The target is acyl carrier protein.

Target sequence: MSIEERVKKIIVEQLGVKEEDVKPEASFVEDLGADSLDTVELVMALEEEFDIEIPDEEAEKITTVQSAIDYVQNNQ

Starting antibody Fv, numbered sequentially along each chain: VH: QVQLQQSGAELVKPGASVKISCKASGYTSKFDVINWVKQRPGKGLEWIGQILIEVGVTNYNGKFKGKATLTADKSSSTAYMQFSSLTSEDSAVYFCARIPPGERRFFLYWGQGTTLTVSS VL: DIQMTQTTSSLSASLGDRVSISCRASQDVKDFLNWYQQKPDGTVKLLIHYATNLHSGVPSRFSGSGFGTDYSLTITNLEQEDIATYFCQQKFGEIMTFGAGTKLEIK

The two are predicted to dock like this:
Amino acid sequence: MSIEERVKKIIVEQLGVKEEDVKPEASFVEDLGADSLDTVELVMALEEEFDIEIPDEEAEKITTVQSAIDYVQNNQ
Amino acid sequence: QVQLQQSGAELVKPGASVKISCKASGYTSKFDVINWVKQRPGKGLEWIGQILIEVGVTNYNGKFKGKATLTADKSSSTAYMQFSSLTSEDSAVYFCARIPPGERRFFLYWGQGTTLTVSS
Amino acid sequence: DIQMTQTTSSLSASLGDRVSISCRASQDVKDFLNWYQQKPDGTVKLLIHYATNLHSGVPSRFSGSGFGTDYSLTITNLEQEDIATYFCQQKFGEIMTFGAGTKLEIK
């Protein structure tokens, strides 16, 4: 699976949303209905899946589907 | 079996503080979130807030900011809710409820409830 | 905050009946709508999540329906053990909210 596909799968599982709603521009909070803990857990799940560490300052910038994909692609 | 065991009933005076515990047993996870819910007699349910046990990150209903403080001890898988400056409006049954990873949008396991009575 | 309205506060029915309990949201909750049962002894358990998904171990005579702002819990073939208060709950966004509950009694 591509990095994009793996990130989207995590988003679907961690936020309990439909695959069709996980669009690049979708905001986790405003579009996908995530709360602040959901976003923390999403970051933790990304760190675990890709064996990376995401500093708190960078995690705060991961607010959309595409931003999560970009971060993982740039930090592999 | 996953279970949530809450501390016992509390009878306290106005102005006091109280700390209620919720111990998770059985399966545990780095992604465990404990929610707290208030139920006054004959009234509905109000969500107070939630805590991610592993890291102690919290999210509160604004109505309860400054009234309730959520903490956790990850080594014992125990969440705590502390109230300060109690009034009769705080008399209620308080539940903890768990949202494990993968099924995040509902309260899968509920504690037995803790009755708090604030009377002079 | 998203307000959840259960207009029926109590409901009386006979064994074997079919009943439906309504829940209305003040805005679209995108099917992030759950149903809980609270027994007379105070214990609470999940019945339905994501509007229609029956939780494992819940009898099939329970079902959920609806979308957008209007949701329902339906119970067929009522049994004595169904005496309880039923709450809907939404989980879209930062604040979770519950309906006021519908108390079901068997006459």
């Amino acid at each position: 699976m591509s990095i994009e596909e793996r990130v989207k799968k995590i988003i679907v599982e961690q936020l309990g949303v439909k695959e069709e709603d996980v669009k690049p521009e979708a905001s986790f909070v405003e579009d996908l209905g995530a709360d602040s803990l959901d976003t923390v857990e999403l970051v933790m799940a990304l760190e675990e899946e890709f064996d990376i560490e995401i500093p708190d300052e960078e995690a705060e910038k991961i607010t959309t589907v595409q931003s999560a994909i970009d971060y993982v692609q740039n930090n592999q | 079996q996953v279970q949530l065991q809450q501390s016992g009933a509390e009878l306290v005076k106005p102005g006091a503080s109280v700390k209620i515990s919720c111990k998770a047993s059985g399966y545990t996870s780095k992604f465990d979130v404990i929610n707290w819910v208030k139920q006054r007699p004959g009234k509905g349910l109000e969500w107070i807030g939630q805590i991610l046990i592993e890291v102690g990150v919290t999210n509160y209903n604004g109505k309860f900011k400054g009234k309730a403080t959520l903490t956790a001890d990850k080594s014992s898988s125990t969440a705590y809710m502390q109230f300060s400056s109690l009034t009769s409006e705080d008399s209620a049954v308080y539940f903890c409820a768990r949202i494990p990873p993968g099924e995040r949008r509902f309260f899968l396991y509920w504690g037995q409830g803790t009755t708090l009575t604030v009377s002079s | 905050d998203i307000q959840m309205t259960q207009t029926t506060s109590s409901l009386s029915a006979s064994l074997g009946d079919r009943v439906s309990i309504s829940c209305r949201a003040s805005q679209d909750v995108k099917d992030f709508l759950n149903w809980y049962q609270q027994k007379p002894d105070g214990t609470v358990k999940l019945l339905i999540h994501y509007a229609t998904n029956l939780h494992s171990g819940v009898p099939s005579r329970f079902s959920g329906s609806g979308f957008g702002t209007d949701y329902s819990l339906t119970i067929t073939n009522l049994e004595q053990e169904d005496i309880a208060t039923y709450f809907c709950q939404q989980k879209f966004g930062e604040i979770m909210t519950f309906g006021a509950g519908t108390k079901l009694e068997i006459k």

All structures and binding outcomes here are predicted by computation, not measured.

Problem. Heavy Lys30 grazes target Met44, and heavy Val55 has no lasting contact. What do heavy p.Lys30Arg and p.Val55Arg do together?

Solution. Computed binding goes up, and this mutant becomes the template. Heavy Arg30 rests against target Met44, while heavy Arg55 brushes target Val40 and Met44. Long, positive side chains plausibly suit this acidic helix, though neither edit is tested alone.

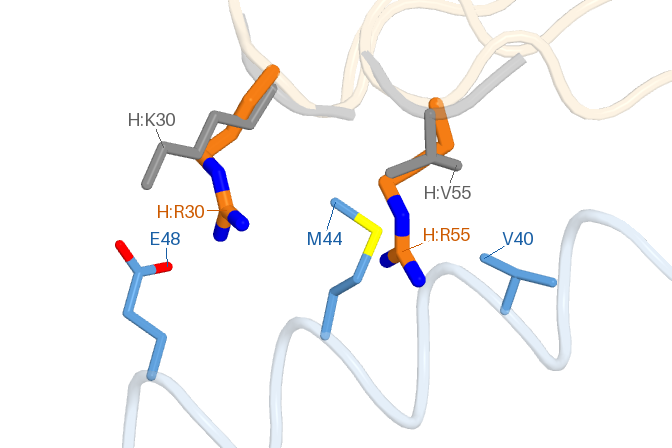
Heavy p.Lys30Arg and p.Val55Arg near target Val40, Met44 and Glu48, with old side chains gray, new ones orange and target residues blue. The close-ups each come from a single predicted structure, whose polar contacts are dashed; the description keeps to bonds found in a majority of the models.

Problem. Heavy Phe31 lies against target Glu41, Met44 and Ala45. How does heavy p.Phe31Tyr fare?

Solution. The edit is predicted to be neutral, so the template stays. Tyrosine keeps target Glu41 and Met44, loses Ala45 and hydrogen-bonds to Glu48. The new bond may simply offset the lost packing.

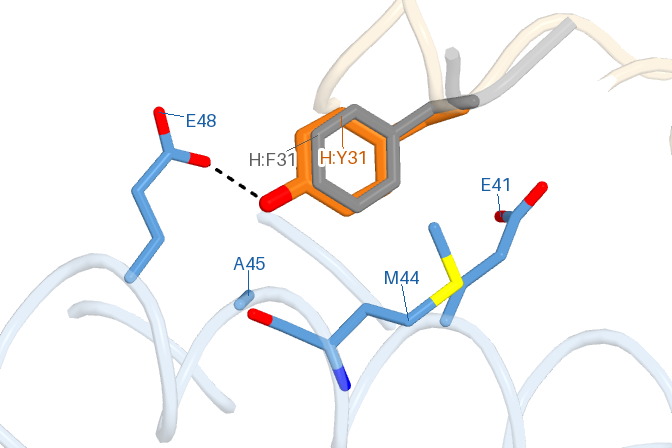
Heavy p.Phe31Tyr with target Glu41, Met44, Ala45 and Glu48.

Problem. Heavy Phe31 covers that same patch, and light Phe92 sits on target Gly33. What follows from heavy p.Phe31Ile with light p.Phe92Ile?

Solution. Predicted affinity is far lower, and the pair is dropped. The mutant cannot be placed reliably on the target. Branched isoleucine may be a poor substitute for a flat ring at either site or both.

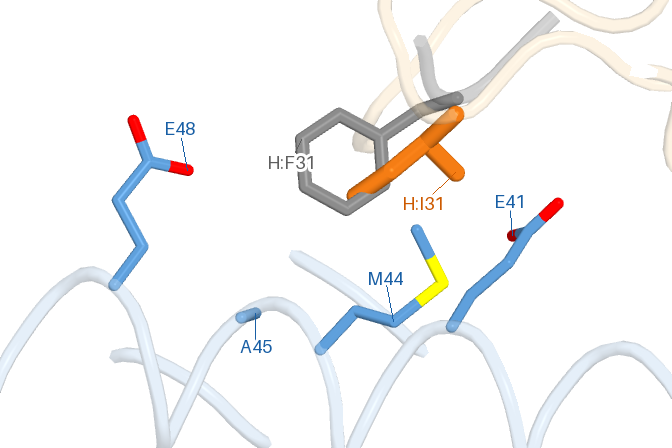
Heavy p.Phe31Ile with target Glu41, Met44, Ala45 and Glu48.

Problem. Light Tyr50 leans on target Lys18. What is the effect of light p.Tyr50Glu?

Solution. Computed binding goes down, and tyrosine stays. The glutamate finds no stable partner, and the backbone hydrogen bond from light Gly93 to target Gly33 disappears. A ring against the lysine's hydrocarbon stem seems worth more than an opposite charge nearby.

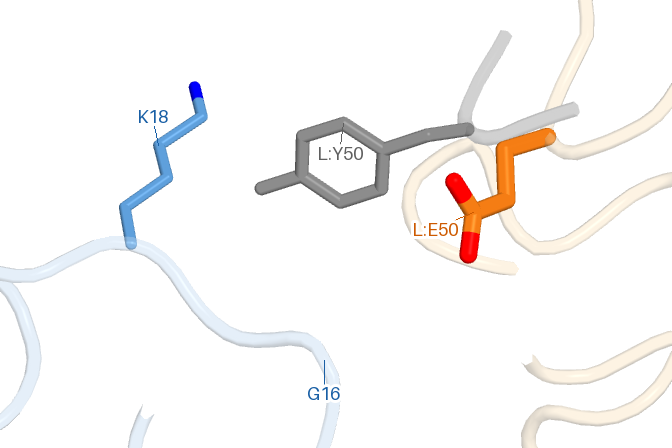
Light p.Tyr50Glu with target Gly16 and Lys18.

Problem. Heavy Gln50 contacts target Leu37. How does heavy p.Gln50Met compare?

Solution. The edit is predicted to weaken binding and is not kept. Methionine still meets target Leu37 and also reaches Asp35. A nonpolar side chain may suit that carboxylate less well than a polar amide does.

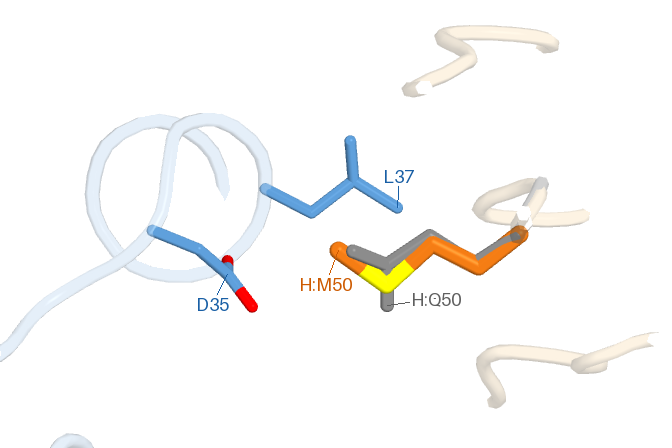
Heavy p.Gln50Met with target Asp35 and Leu37.

Problem. Light Lys30 skims target Asp31, and light Gly93 shares a backbone hydrogen bond with target Gly33. What about light p.Lys30Asn with p.Gly93Leu?

Solution. The result is a large predicted loss, leaving the template unchanged. No dependable bound arrangement emerges. Leucine may crowd the close approach of the two backbones, although the removed positive charge could also matter.

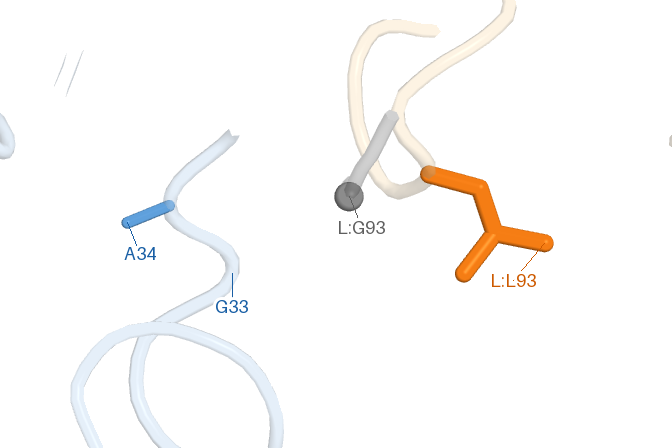
Light p.Gly93Leu with target Gly33 and Ala34.

Problem. Heavy Arg55 brushes target Val40 and Met44, while light Lys91 forms salt bridges with target Asp35 and Asp38. What do heavy p.Arg55Leu and light p.Lys91Glu do?

Solution. They are predicted to be strongly deleterious and are discarded. The modelled complex is too uncertain to give contacts. Glutamate facing two aspartates is a likely source of repulsion, but its effect cannot be separated from the arginine's removal.

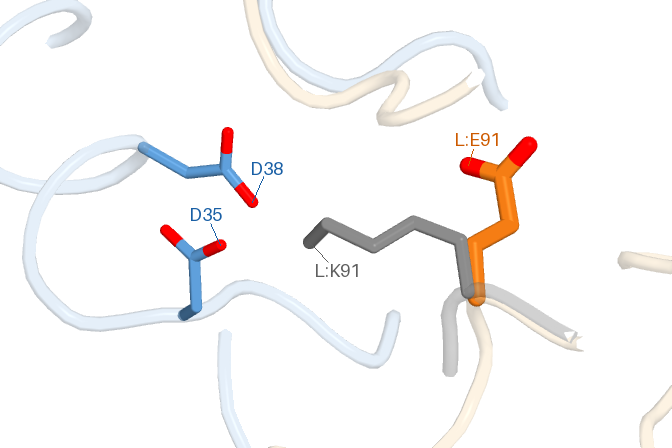
Light p.Lys91Glu, laid onto the template's pose, with target Asp35 and Asp38.

Problem. Light Met96 only just reaches target Asp35. What comes of light p.Met96Trp?

Solution. Predicted affinity is higher, making this mutant the new template. The tryptophan itself has no persistent target contact. Light Phe92 gains packing on target Leu32, while light Lys91 loses its bridge to target Asp38. The benefit may be indirect, with the bulky ring reshaping the light CDR3 loop.

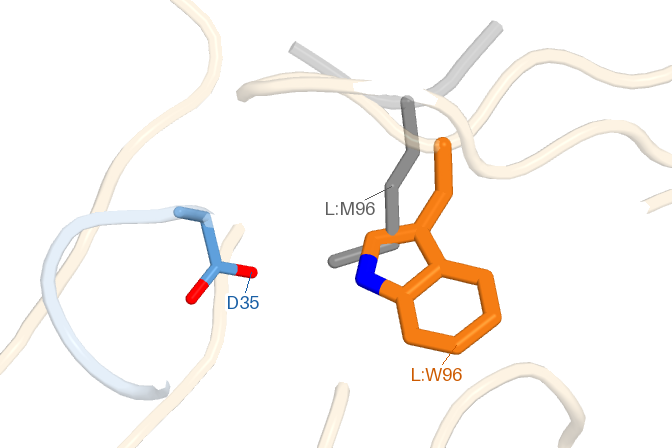
Light p.Met96Trp with target Asp35.

Problem. Light Phe92 now lies across target Asp31, Leu32 and Gly33. How does light p.Phe92Tyr perform?

Solution. It gives a predicted loss, so phenylalanine remains. Tyrosine hydrogen-bonds to the backbone of target Asp31 and keeps Gly33, but no longer packs on Leu32. The polar bond apparently fails to repay the lost hydrophobic contact.

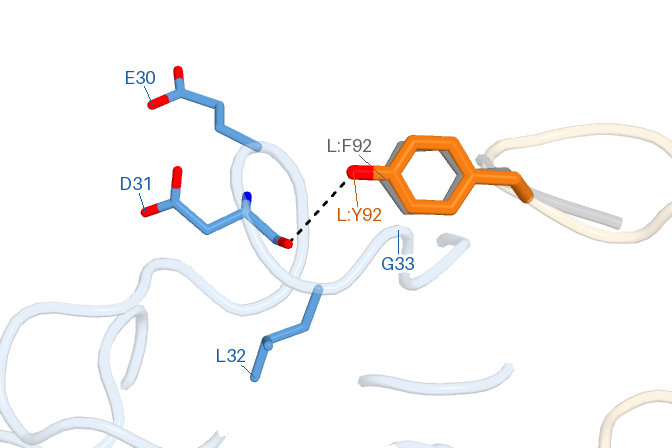
Light p.Phe92Tyr with target Glu30, Asp31, Leu32 and Gly33.

Problem. Heavy Ile51 grazes target Leu37, and light Phe32 rests on target Val17. What happens with heavy p.Ile51Glu and light p.Phe32Ile?

Solution. Computed binding falls steeply, and neither edit is kept. Heavy Glu51 still grazes target Leu37, but light Ile32 loses hold of the target, and light Tyr50 leaves target Lys18. The contacts point toward the missing ring, without isolating it.

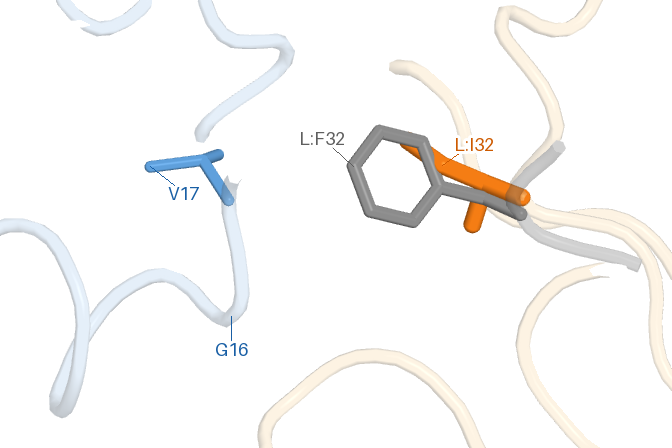
Light p.Phe32Ile with target Gly16 and Val17.

Problem. Light Phe32 packs against target Val17, and light Gly93 bonds to the backbone of target Gly33. What is the outcome of light p.Phe32Val with p.Gly93Ala?

Solution. The pair is predicted to weaken binding greatly, and the template stands. Valine makes no lasting contact, and alanine merely skims target Gly33, without the hydrogen bond. Light Tyr50 and Phe92 also lose target Lys18 and Leu32, respectively. Reduced reach at one site and added bulk at the other could both contribute.

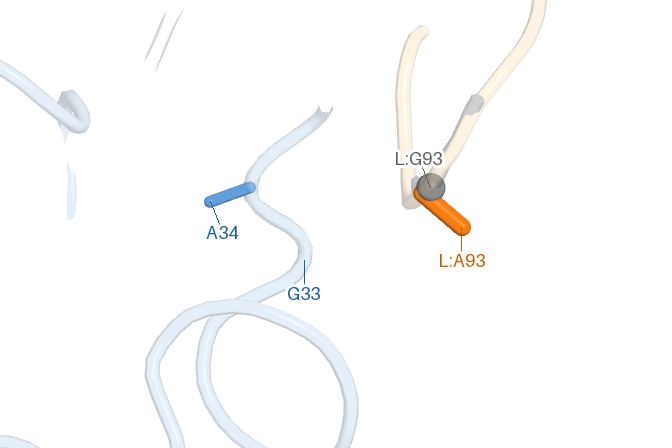
Light p.Gly93Ala with target Gly33 and Ala34.

Problem. Heavy Arg30 lies on target Met44. Light Glu94 contacts target Asp35 and hydrogen-bonds to both backbone and side chain of target Ser36. How do heavy p.Arg30Ser and light p.Glu94His fare?

Solution. Predicted affinity is much lower, so both are set aside. Serine only brushes target Met44 and Glu48, and histidine only target Asp35. Heavy Glu54 loses target Met44, light Phe92 loses target Leu32, and the light Gly93 backbone bond breaks. Target Ser36 begins a helix, where exposed backbone amides typically welcome a carboxylate, which may explain part of the loss.

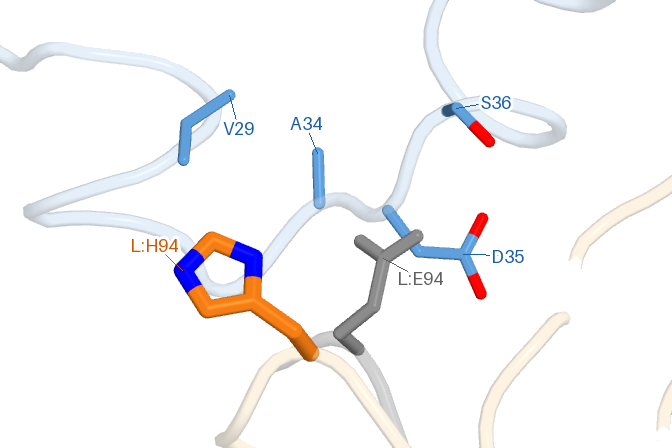
Light p.Glu94His with target Ala34, Asp35 and Ser36.

Problem. Heavy Thr58 makes glancing contact with target Leu37. What does heavy p.Thr58Ile do?

Solution. The edit is predicted to be deleterious and is left out. Isoleucine touches target Leu37 just as lightly, so the contacts do not explain the result.

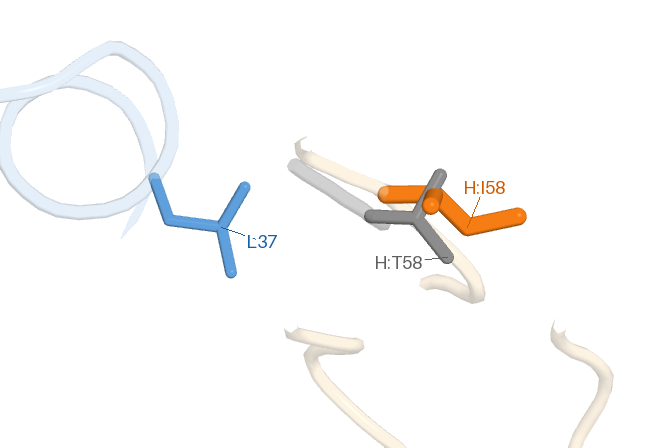
Heavy p.Thr58Ile with target Leu37.

Problem. Heavy Arg30 rests on target Met44, while heavy Arg104 packs against target Gln14 and forms a salt bridge with target Glu41. What follows from heavy p.Arg30Asn with p.Arg104Tyr?

Solution. Computed binding goes down sharply, and the template keeps both arginines. Asparagine scarcely reaches target Met44, tyrosine finds no steady partner, and heavy Glu54 slips off target Met44. Giving up contacts at two sites with nothing in return probably accounts for the loss.

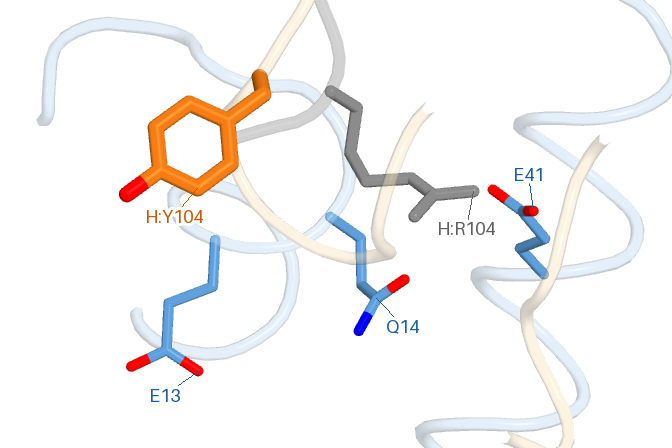
Heavy p.Arg104Tyr with target Glu13, Gln14 and Glu41.

Problem. Heavy Ile51 skims target Leu37, and heavy Arg104 engages target Gln14 and Glu41. What about heavy p.Ile51Glu with p.Arg104Pro?

Solution. Predicted affinity is about the same, and the template is retained. Heavy Glu51 still skims target Leu37. Proline gives up the salt bridge but packs on target Leu15 and Gly16, while heavy Arg30 loses target Met44. The new packing may compensate, so the bridge looks replaceable. Heavy Glu51 is tolerated here, adding suspicion that light p.Phe32Ile drove the earlier loss.

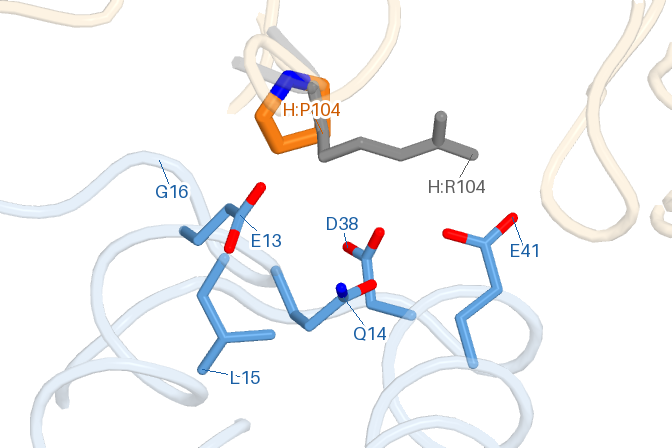
Heavy p.Arg104Pro with target Gln14, Leu15, Gly16 and Glu41.

Problem. Light Asp31 has no regular contact with the target. What is the effect of light p.Asp31Glu?

Solution. Computed binding is essentially unchanged, and the edit is not adopted. Glutamate makes no contact either, as might be expected of a like-charged swap away from the interface.

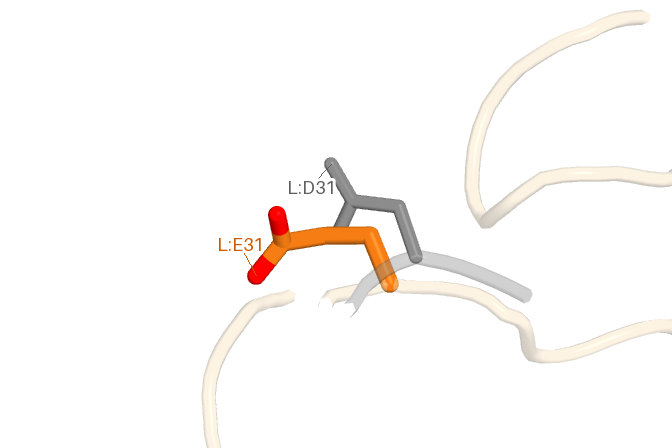
Light p.Asp31Glu, with no target residue close enough to draw.

Problem. Neither heavy Ile53 nor light Ile95 consistently touches the target. How do heavy p.Ile53Pro and light p.Ile95Thr compare?

Solution. Together they give a predicted gain and enter the template. Neither new residue holds a target contact, so direct interactions do not explain it. An effect on loop shape is possible, from either edit or both.

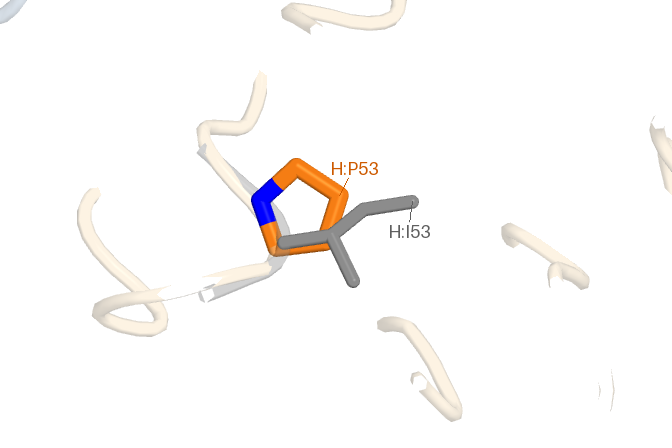
Heavy p.Ile53Pro, with no target residue close enough to draw.

The best design overall carries heavy p.Lys30Arg, p.Ile53Pro and p.Val55Arg with light p.Ile95Thr and p.Met96Trp. Its predicted affinity is far higher than the starting design's, and its interface is modelled with confidence.

Final sequence: VH: QVQLQQSGAELVKPGASVKISCKASGYTSRFDVINWVKQRPGKGLEWIGQILPERGVTNYNGKFKGKATLTADKSSSTAYMQFSSLTSEDSAVYFCARIPPGERRFFLYWGQGTTLTVSS VL: DIQMTQTTSSLSASLGDRVSISCRASQDVKDFLNWYQQKPDGTVKLLIHYATNLHSGVPSRFSGSGFGTDYSLTITNLEQEDIATYFCQQKFGETWTFGAGTKLEIK

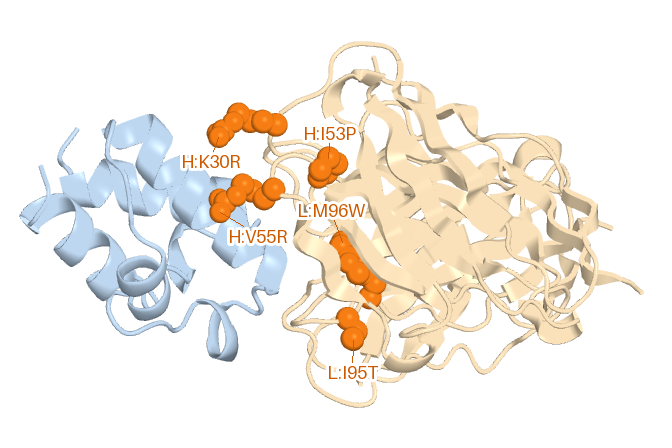
The final complex, with the target pale blue, the binder pale orange and side chains that differ from the start as orange spheres.

Against this acidic target, the predictions favor positive side chains combined with close packing. Heavy Arg30, heavy Arg104 and light Lys91 bridge to target Glu48, Glu41 and Asp35, respectively, although heavy 104 also tolerates proline in one pairing. Heavy Val33, Gln50, Leu52 and Val57 surround target Leu37, and heavy Glu54 and Arg55 lie on target Met44.

The models prefer aromatic rings at four sites: phenylalanine or tyrosine at heavy 31 over target Glu41 and Met44, light Phe32 on target Val17, light Tyr50 on target Lys18, and light Phe92 across target Asp31 to Gly33. They also hold the target's backbone, with heavy Arg105 bonding to Leu15, Leu32 and Gly33, light Gly93 to Gly33, and light Glu94 to Ser36. Just behind the interface, they favor tryptophan at light 96, and heavy Pro53 together with light Thr95.

The predictions argue against tyrosine at light 92, glutamate at light 50, methionine at heavy 50 and isoleucine at heavy 58. On evidence from paired edits only, they also discourage swapping the rings for branched side chains, enlarging light Gly93, replacing light Glu94, shortening heavy Arg30 or reversing the charge of light Lys91.